# Minibinder design against a putative conjugal transfer protein

The target is a putative conjugal transfer protein from an unclassified *Marinobacter*.

Target sequence: MLKTVTTALLMFTSMHVSADYPDCASEAAAEYSVPDKVFHALVLEAQANWEGKRNHHGPMGLYDLIIPIAADGVDAPESAVRSDPCVNYQAAAWWLMNQAGGNERDIWDAVATYYHGHKERDSYPMRDRVRAIYEQL

Starting binder: MSEEEKLVKKAKELIKEAKEKLKDEKEKKQYEEYFKKIKEKAKKKGISEEEMLASGAPDVNTYILTKIKKGEKIDFDLIEQYMEEVLGIN

All structures and binding effects described here are computed predictions, not measurements.

## Phenylalanine in place of Leu78

Change: phenylalanine in place of binder Leu78; predicted affinity: sharply down from the starting design. In helix 5, the leucine packs against target Asp64 and Leu65. The candidate cannot be placed reliably on the target, perhaps because a rigid ring is too bulky here.

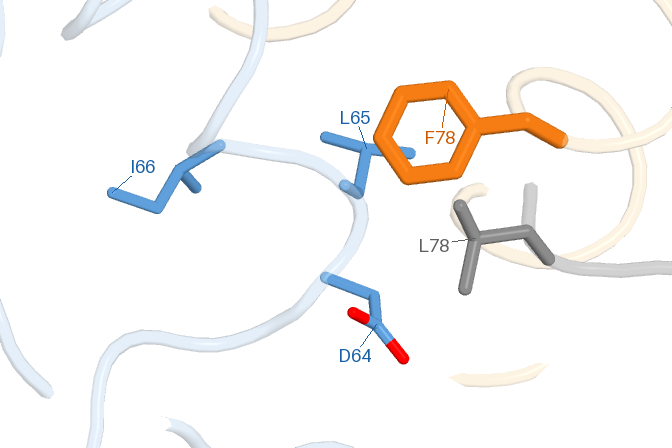
Phenylalanine (orange) in place of Leu78 (gray), overlaid on the earlier pose beside target Asp64, Leu65 and Ile66 (blue). The close-ups each come from a single predicted structure, whose polar contacts are dashed; a bond that most other predictions lack is treated as absent in the text.

## Glutamate in place of Asp59, methionine in place of Tyr63

These two helix 4 changes are predicted to reduce affinity greatly compared with the running best. Binder Asp59 lies against target Trp95 and hydrogen-bonds to target Gln99 and His118, while binder Tyr63 covers target Leu65, Pro68 and Ile69. No dependable binding position emerges. The longer acid or the missing ring could be responsible.

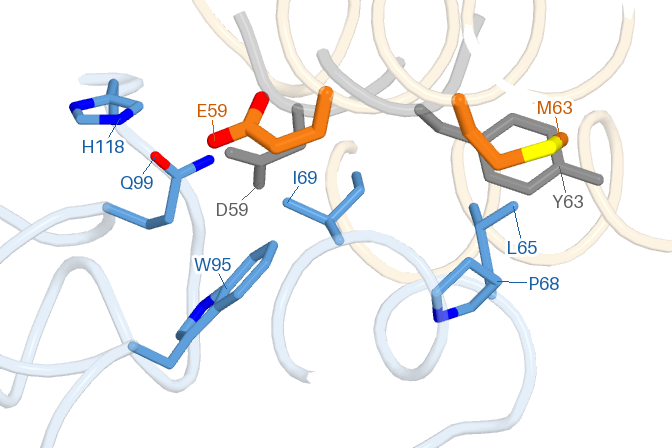
Glutamate at 59 and methionine at 63, with target Leu65, Pro68, Ile69, Trp95, Gln99 and His118.

## Serine in place of Ala54, tryptophan in place of Tyr82

Following these changes, the modelled complex shows essentially unchanged binding. Binder position 54, in helix 3, only grazes the target with either residue. In helix 5, tryptophan keeps the tyrosine's contacts with target Tyr63 and Leu65 and adds target Ile66. Losses elsewhere, including binder Asp59's hydrogen bond to target His118, may offset that gain.

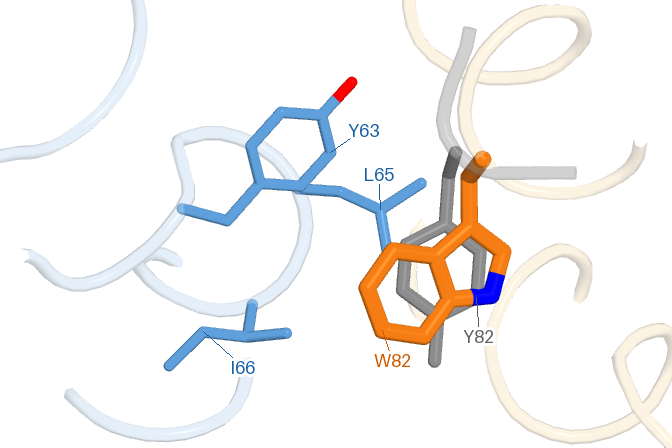
Tryptophan in place of Tyr82, with target Tyr63, Leu65 and Ile66.

## Arginine in place of Lys70, isoleucine in place of Leu78

Carrying both changes, the binder is predicted to bind far better than the running best. Lys70, in helix 4, forms a salt bridge with target Glu78. Arginine keeps it, adds another with target Asp72 and hydrogen-bonds to the backbone of target Pro68. Its broad guanidinium group plausibly suits these neighbouring acids. Isoleucine retains the leucine's packing, so the contacts point toward arginine, although neither change is tested alone. Both are carried forward.

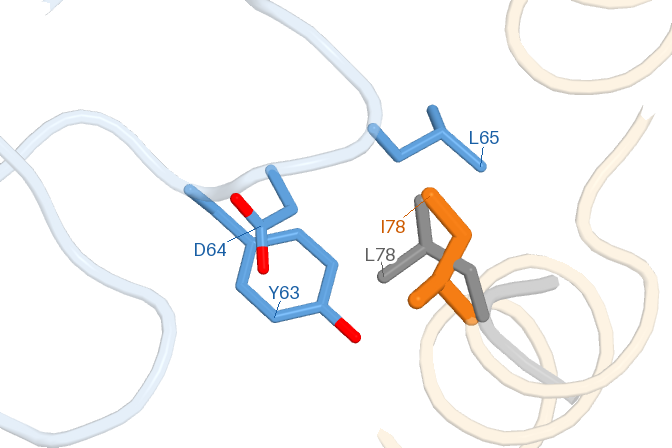
Isoleucine in place of Leu78, with target Tyr63, Asp64 and Leu65.

## Asparagine in place of Glu3, isoleucine in place of Ala54

If these changes are made, the binder is expected to bind about equally well. Glu3, in helix 1, only brushes target His118, and asparagine makes no lasting contact. Isoleucine trades alanine's faint contact with target His118 for one with target Lys119. Both positions appear peripheral.

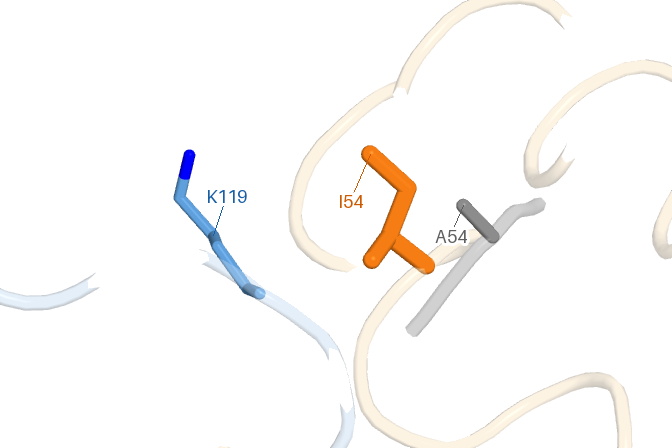
Isoleucine in place of Ala54, with target Lys119.

## Valine in place of Thr66, arginine in place of Lys69

Changes: valine at 66 and arginine at 69, both in binder helix 4; predicted affinity: up. Valine rests on target Pro68 as threonine does, and arginine preserves the lysine's salt bridge with target Asp72. Replacing a hydroxyl with a methyl may suit the nonpolar proline ring. Binder Glu85 and Val86 also gain contacts with target Arg121 and Gly117, respectively. The credit cannot be divided, and the pair joins the running best.

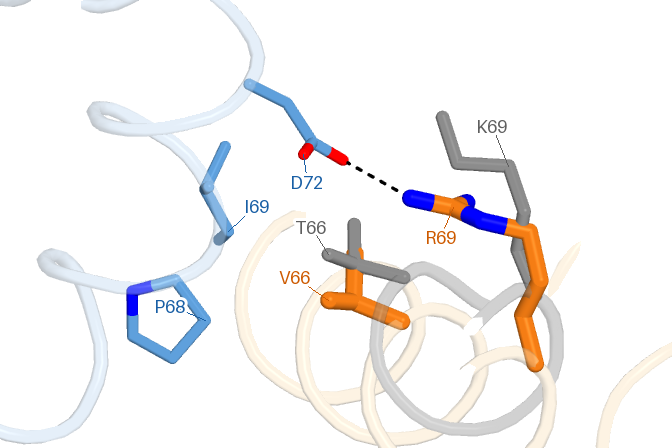
Valine at 66 and arginine at 69, with target Pro68, Ile69 and Asp72.

## Arginine in place of Glu51 and of Tyr63

The two arginines, compared with the running best, are predicted to reduce affinity severely. Binder Glu51, in helix 3, pairs with target Lys119, and binder Tyr63 covers a nonpolar patch. The candidate finds no convincing placement. Like charges meeting at the first site, or a charge buried at the second, could explain this.

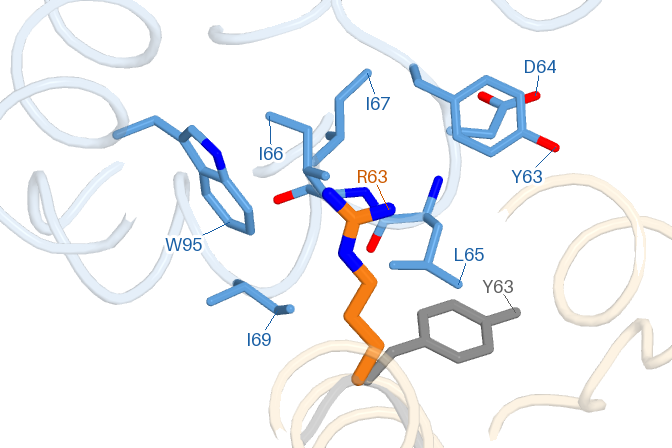
Arginine in place of binder Tyr63, overlaid on the earlier pose near target Tyr63, Asp64, Leu65, Ile66, Ile67, Ile69 and Trp95.

## Histidine in place of Arg69

Following this change, the modelled complex shows impaired binding. Binder Arg69 forms a salt bridge with target Asp72, whereas histidine holds no consistent contact. Shorter and mostly neutral, it probably lacks the reach and charge that lysine and arginine both supply.

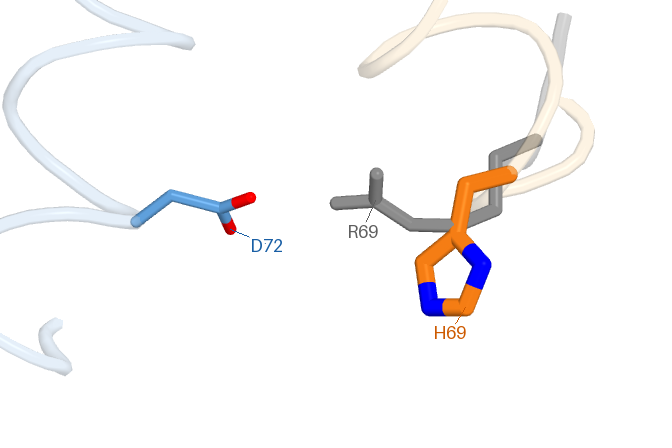
Histidine in place of Arg69, with target Asp72.

## Leucine in place of Tyr63, threonine in place of Val86

Carrying this pair, the binder is heavily impaired in predicted binding. Leucine removes the ring over target Leu65, Pro68 and Ile69. Threonine adds polarity in helix 5, where valine touches target Gly117 and makes a backbone hydrogen bond with target Arg121. The binding position becomes uncertain. Earlier replacements of binder Tyr63 cast suspicion on that site, but each has a companion change.

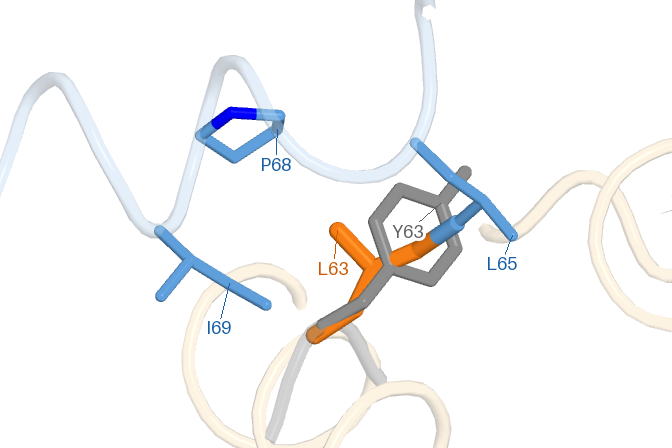
Leucine in place of binder Tyr63, with target Leu65, Pro68 and Ile69.

## Isoleucine in place of Leu7

If this helix 1 change is made, the binder is expected to bind worse. Both side chains lie against target His118, but binder Ile47 and Ser55 lose touch with target Lys119, and binder Glu85 loses its backbone hydrogen bond with target Arg121. Branching nearer the backbone may shift how the binder meets this target loop.

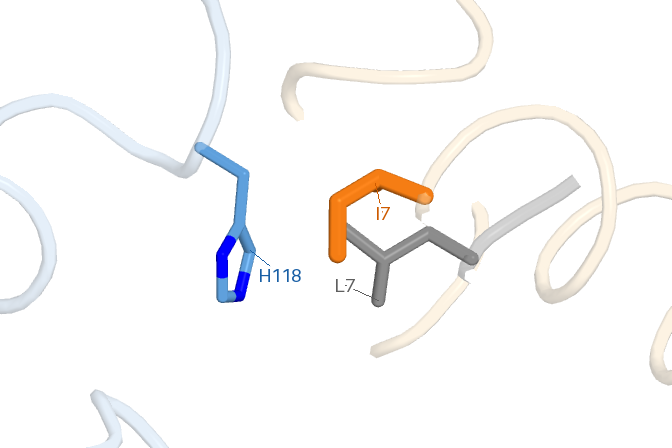
Isoleucine in place of Leu7, with target His118.

## Valine in place of Tyr82

Change: valine in place of binder Tyr82; predicted affinity: far down. Valine still reaches target Tyr63 and Leu65, but binder Ile79 loses target Leu65, and binder Ile78 loses its backbone hydrogen bond with target Tyr63. Since tryptophan is tolerated, a large aromatic probably helps seat helix 5.

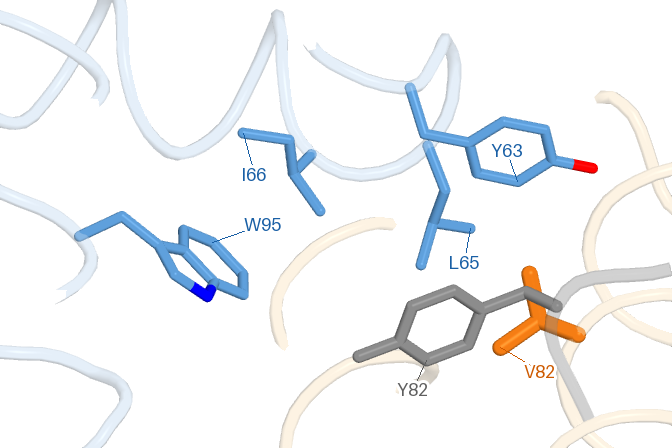
Valine in place of Tyr82, with target Tyr63, Leu65, Ile66 and Trp95.

## Arginine in place of Glu72, leucine in place of Ile79

This pair is predicted to give much lower affinity than the running best. Binder Glu72, in a loop, sits near the like charge of target Glu78. Arginine removes that repulsion but hardly reaches the acid. In helix 5, leucine only skims target Leu65, which isoleucine packs against. That looser fit may be the cost, though it is not isolated.

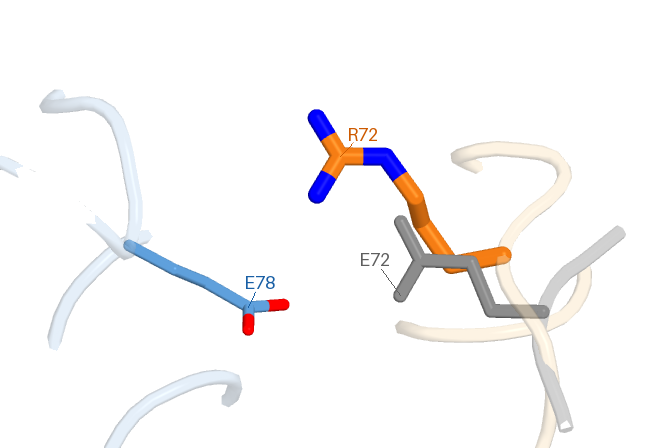
Arginine in place of binder Glu72, with target Glu78.

## Arginine in place of Lys67

Following this helix 4 change, modelled binding stays about the same. Both residues lie on target Pro68 and form a salt bridge with target Glu78. Arginine also approaches the positive charge of target Arg82, which may cancel any advantage.

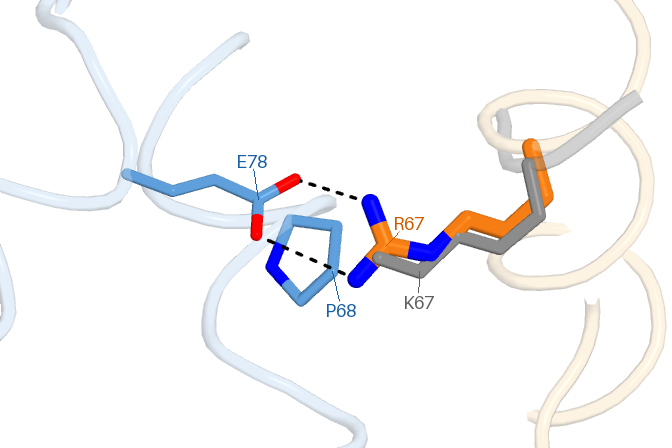
Arginine in place of Lys67, with target Pro68 and Glu78.

## Phenylalanine in place of Glu51, glycine in place of Ala54

Carrying these changes, the binder is predicted to bind far worse than the running best. Phenylalanine touches target Lys119 but cannot reproduce the glutamate's salt bridge. Glycine, like alanine, scarcely meets target His118, yet it could loosen helix 3. Either effect may contribute.

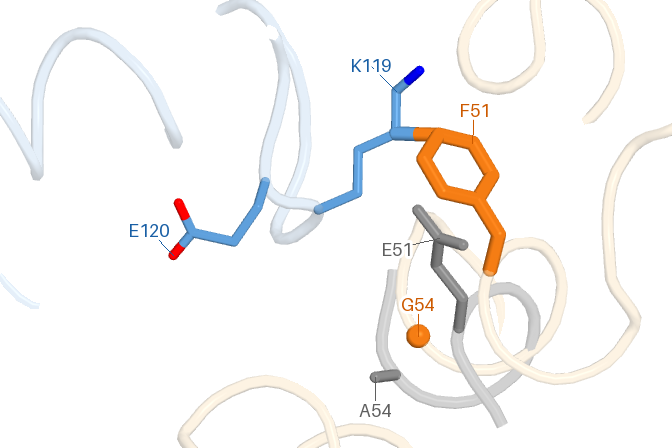
Phenylalanine at 51 and glycine at 54, with target Lys119 and Glu120.

## Threonine in place of Ile47, phenylalanine in place of Tyr63

If both changes are made, the binder is expected to bind much worse. Binder Ile47, in a loop, packs against target Lys119, and the smaller, polar threonine loses that contact. Phenylalanine keeps the tyrosine's three nonpolar partners. New hydrogen bonds appear elsewhere, but binder Ile78 and Ile79 lose packing. The contacts do not establish whether the missing isoleucine or the missing hydroxyl matters more.

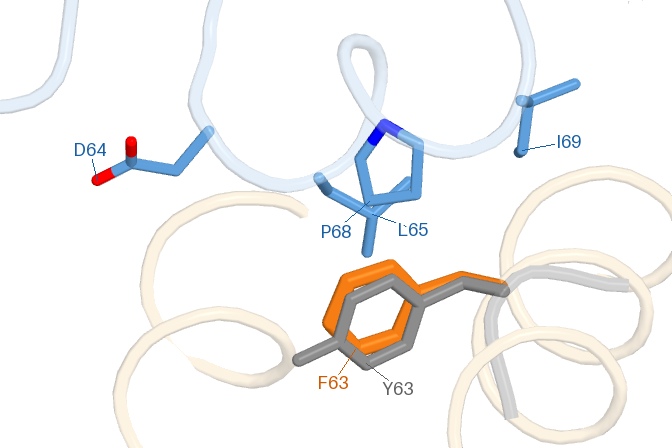
Phenylalanine in place of binder Tyr63, with target Asp64, Leu65, Pro68 and Ile69.

## Tyrosine in place of Val66, aspartate in place of Gln81

Changes: tyrosine at binder 66 and aspartate at binder 81; predicted affinity: roughly flat. Tyrosine extends beyond target Pro68 to target Ile69 and hydrogen-bonds to target Asp72. In helix 5, the shorter aspartate loses glutamine's hydrogen bonds to target Asn55 and Tyr63. Binder Lys67 and Arg69 also lose their salt bridges, so gains and losses may balance.

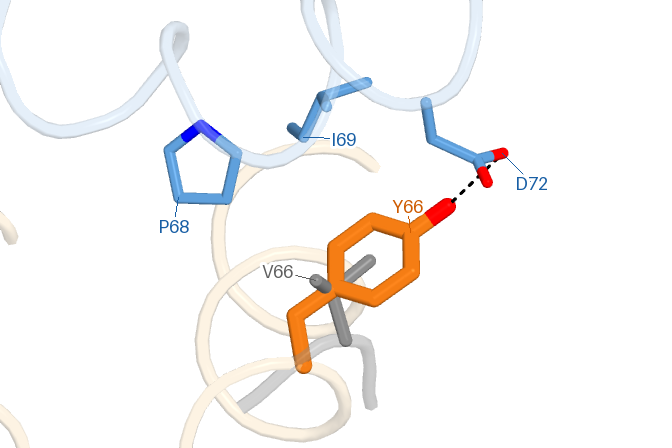
Tyrosine in place of Val66, with target Pro68, Ile69 and Asp72.

## Glutamine in place of Val86

This change, compared with the running best, is predicted to enhance affinity. Glutamine keeps the backbone hydrogen bond with target Arg121 but gives up valine's contact with target Gly117, so its own contacts do not explain the gain. Binder Gln81 and Tyr82 gain packing against target Tyr63 and Ile66, respectively, suggesting that helix 5 settles better. The change is kept.

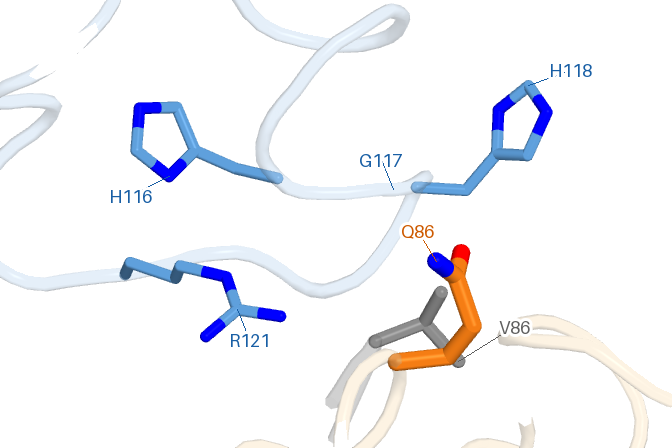
Glutamine in place of Val86, with target His116, Gly117, His118 and Arg121.

## The best design

The overall best carries Val66, Arg69, Arg70, Ile78 and Gln86, and is predicted to bind far better than the starting design.

Final binder: MSEEEKLVKKAKELIKEAKEKLKDEKEKKQYEEYFKKIKEKAKKKGISEEEMLASGAPDVNTYILVKIRRGEKIDFDIIEQYMEEQLGIN

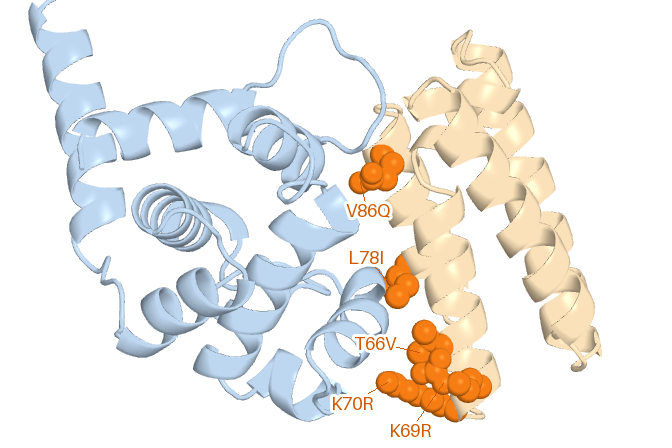
The final complex, with the target in pale blue, the binder in pale orange and the changed side chains as orange spheres.

## What this target wants

Over target Leu65, Pro68 and Ile69, and the adjacent target Tyr63, the predictions favor close packing from binder helices 4 and 5: Thr62, Tyr63, Val66, isoleucines at 78 and 79, and a large aromatic at 82. Target Asp72 and Glu78 suit long, positive side chains at binder 67, 69 and 70. Against the target loop from His118 to Arg121, the favored binder residues are Leu7, Ile47, Glu51 and Gln86. Binder positions 3 and 54 appear more tolerant.

The predictions argue against phenylalanine at binder 78, valine at 82, histidine at 69 and isoleucine at 7, each tested alone. Replacing binder Ile47, Glu51, Tyr63 or Ile79 also looks risky, although that evidence comes only from paired changes.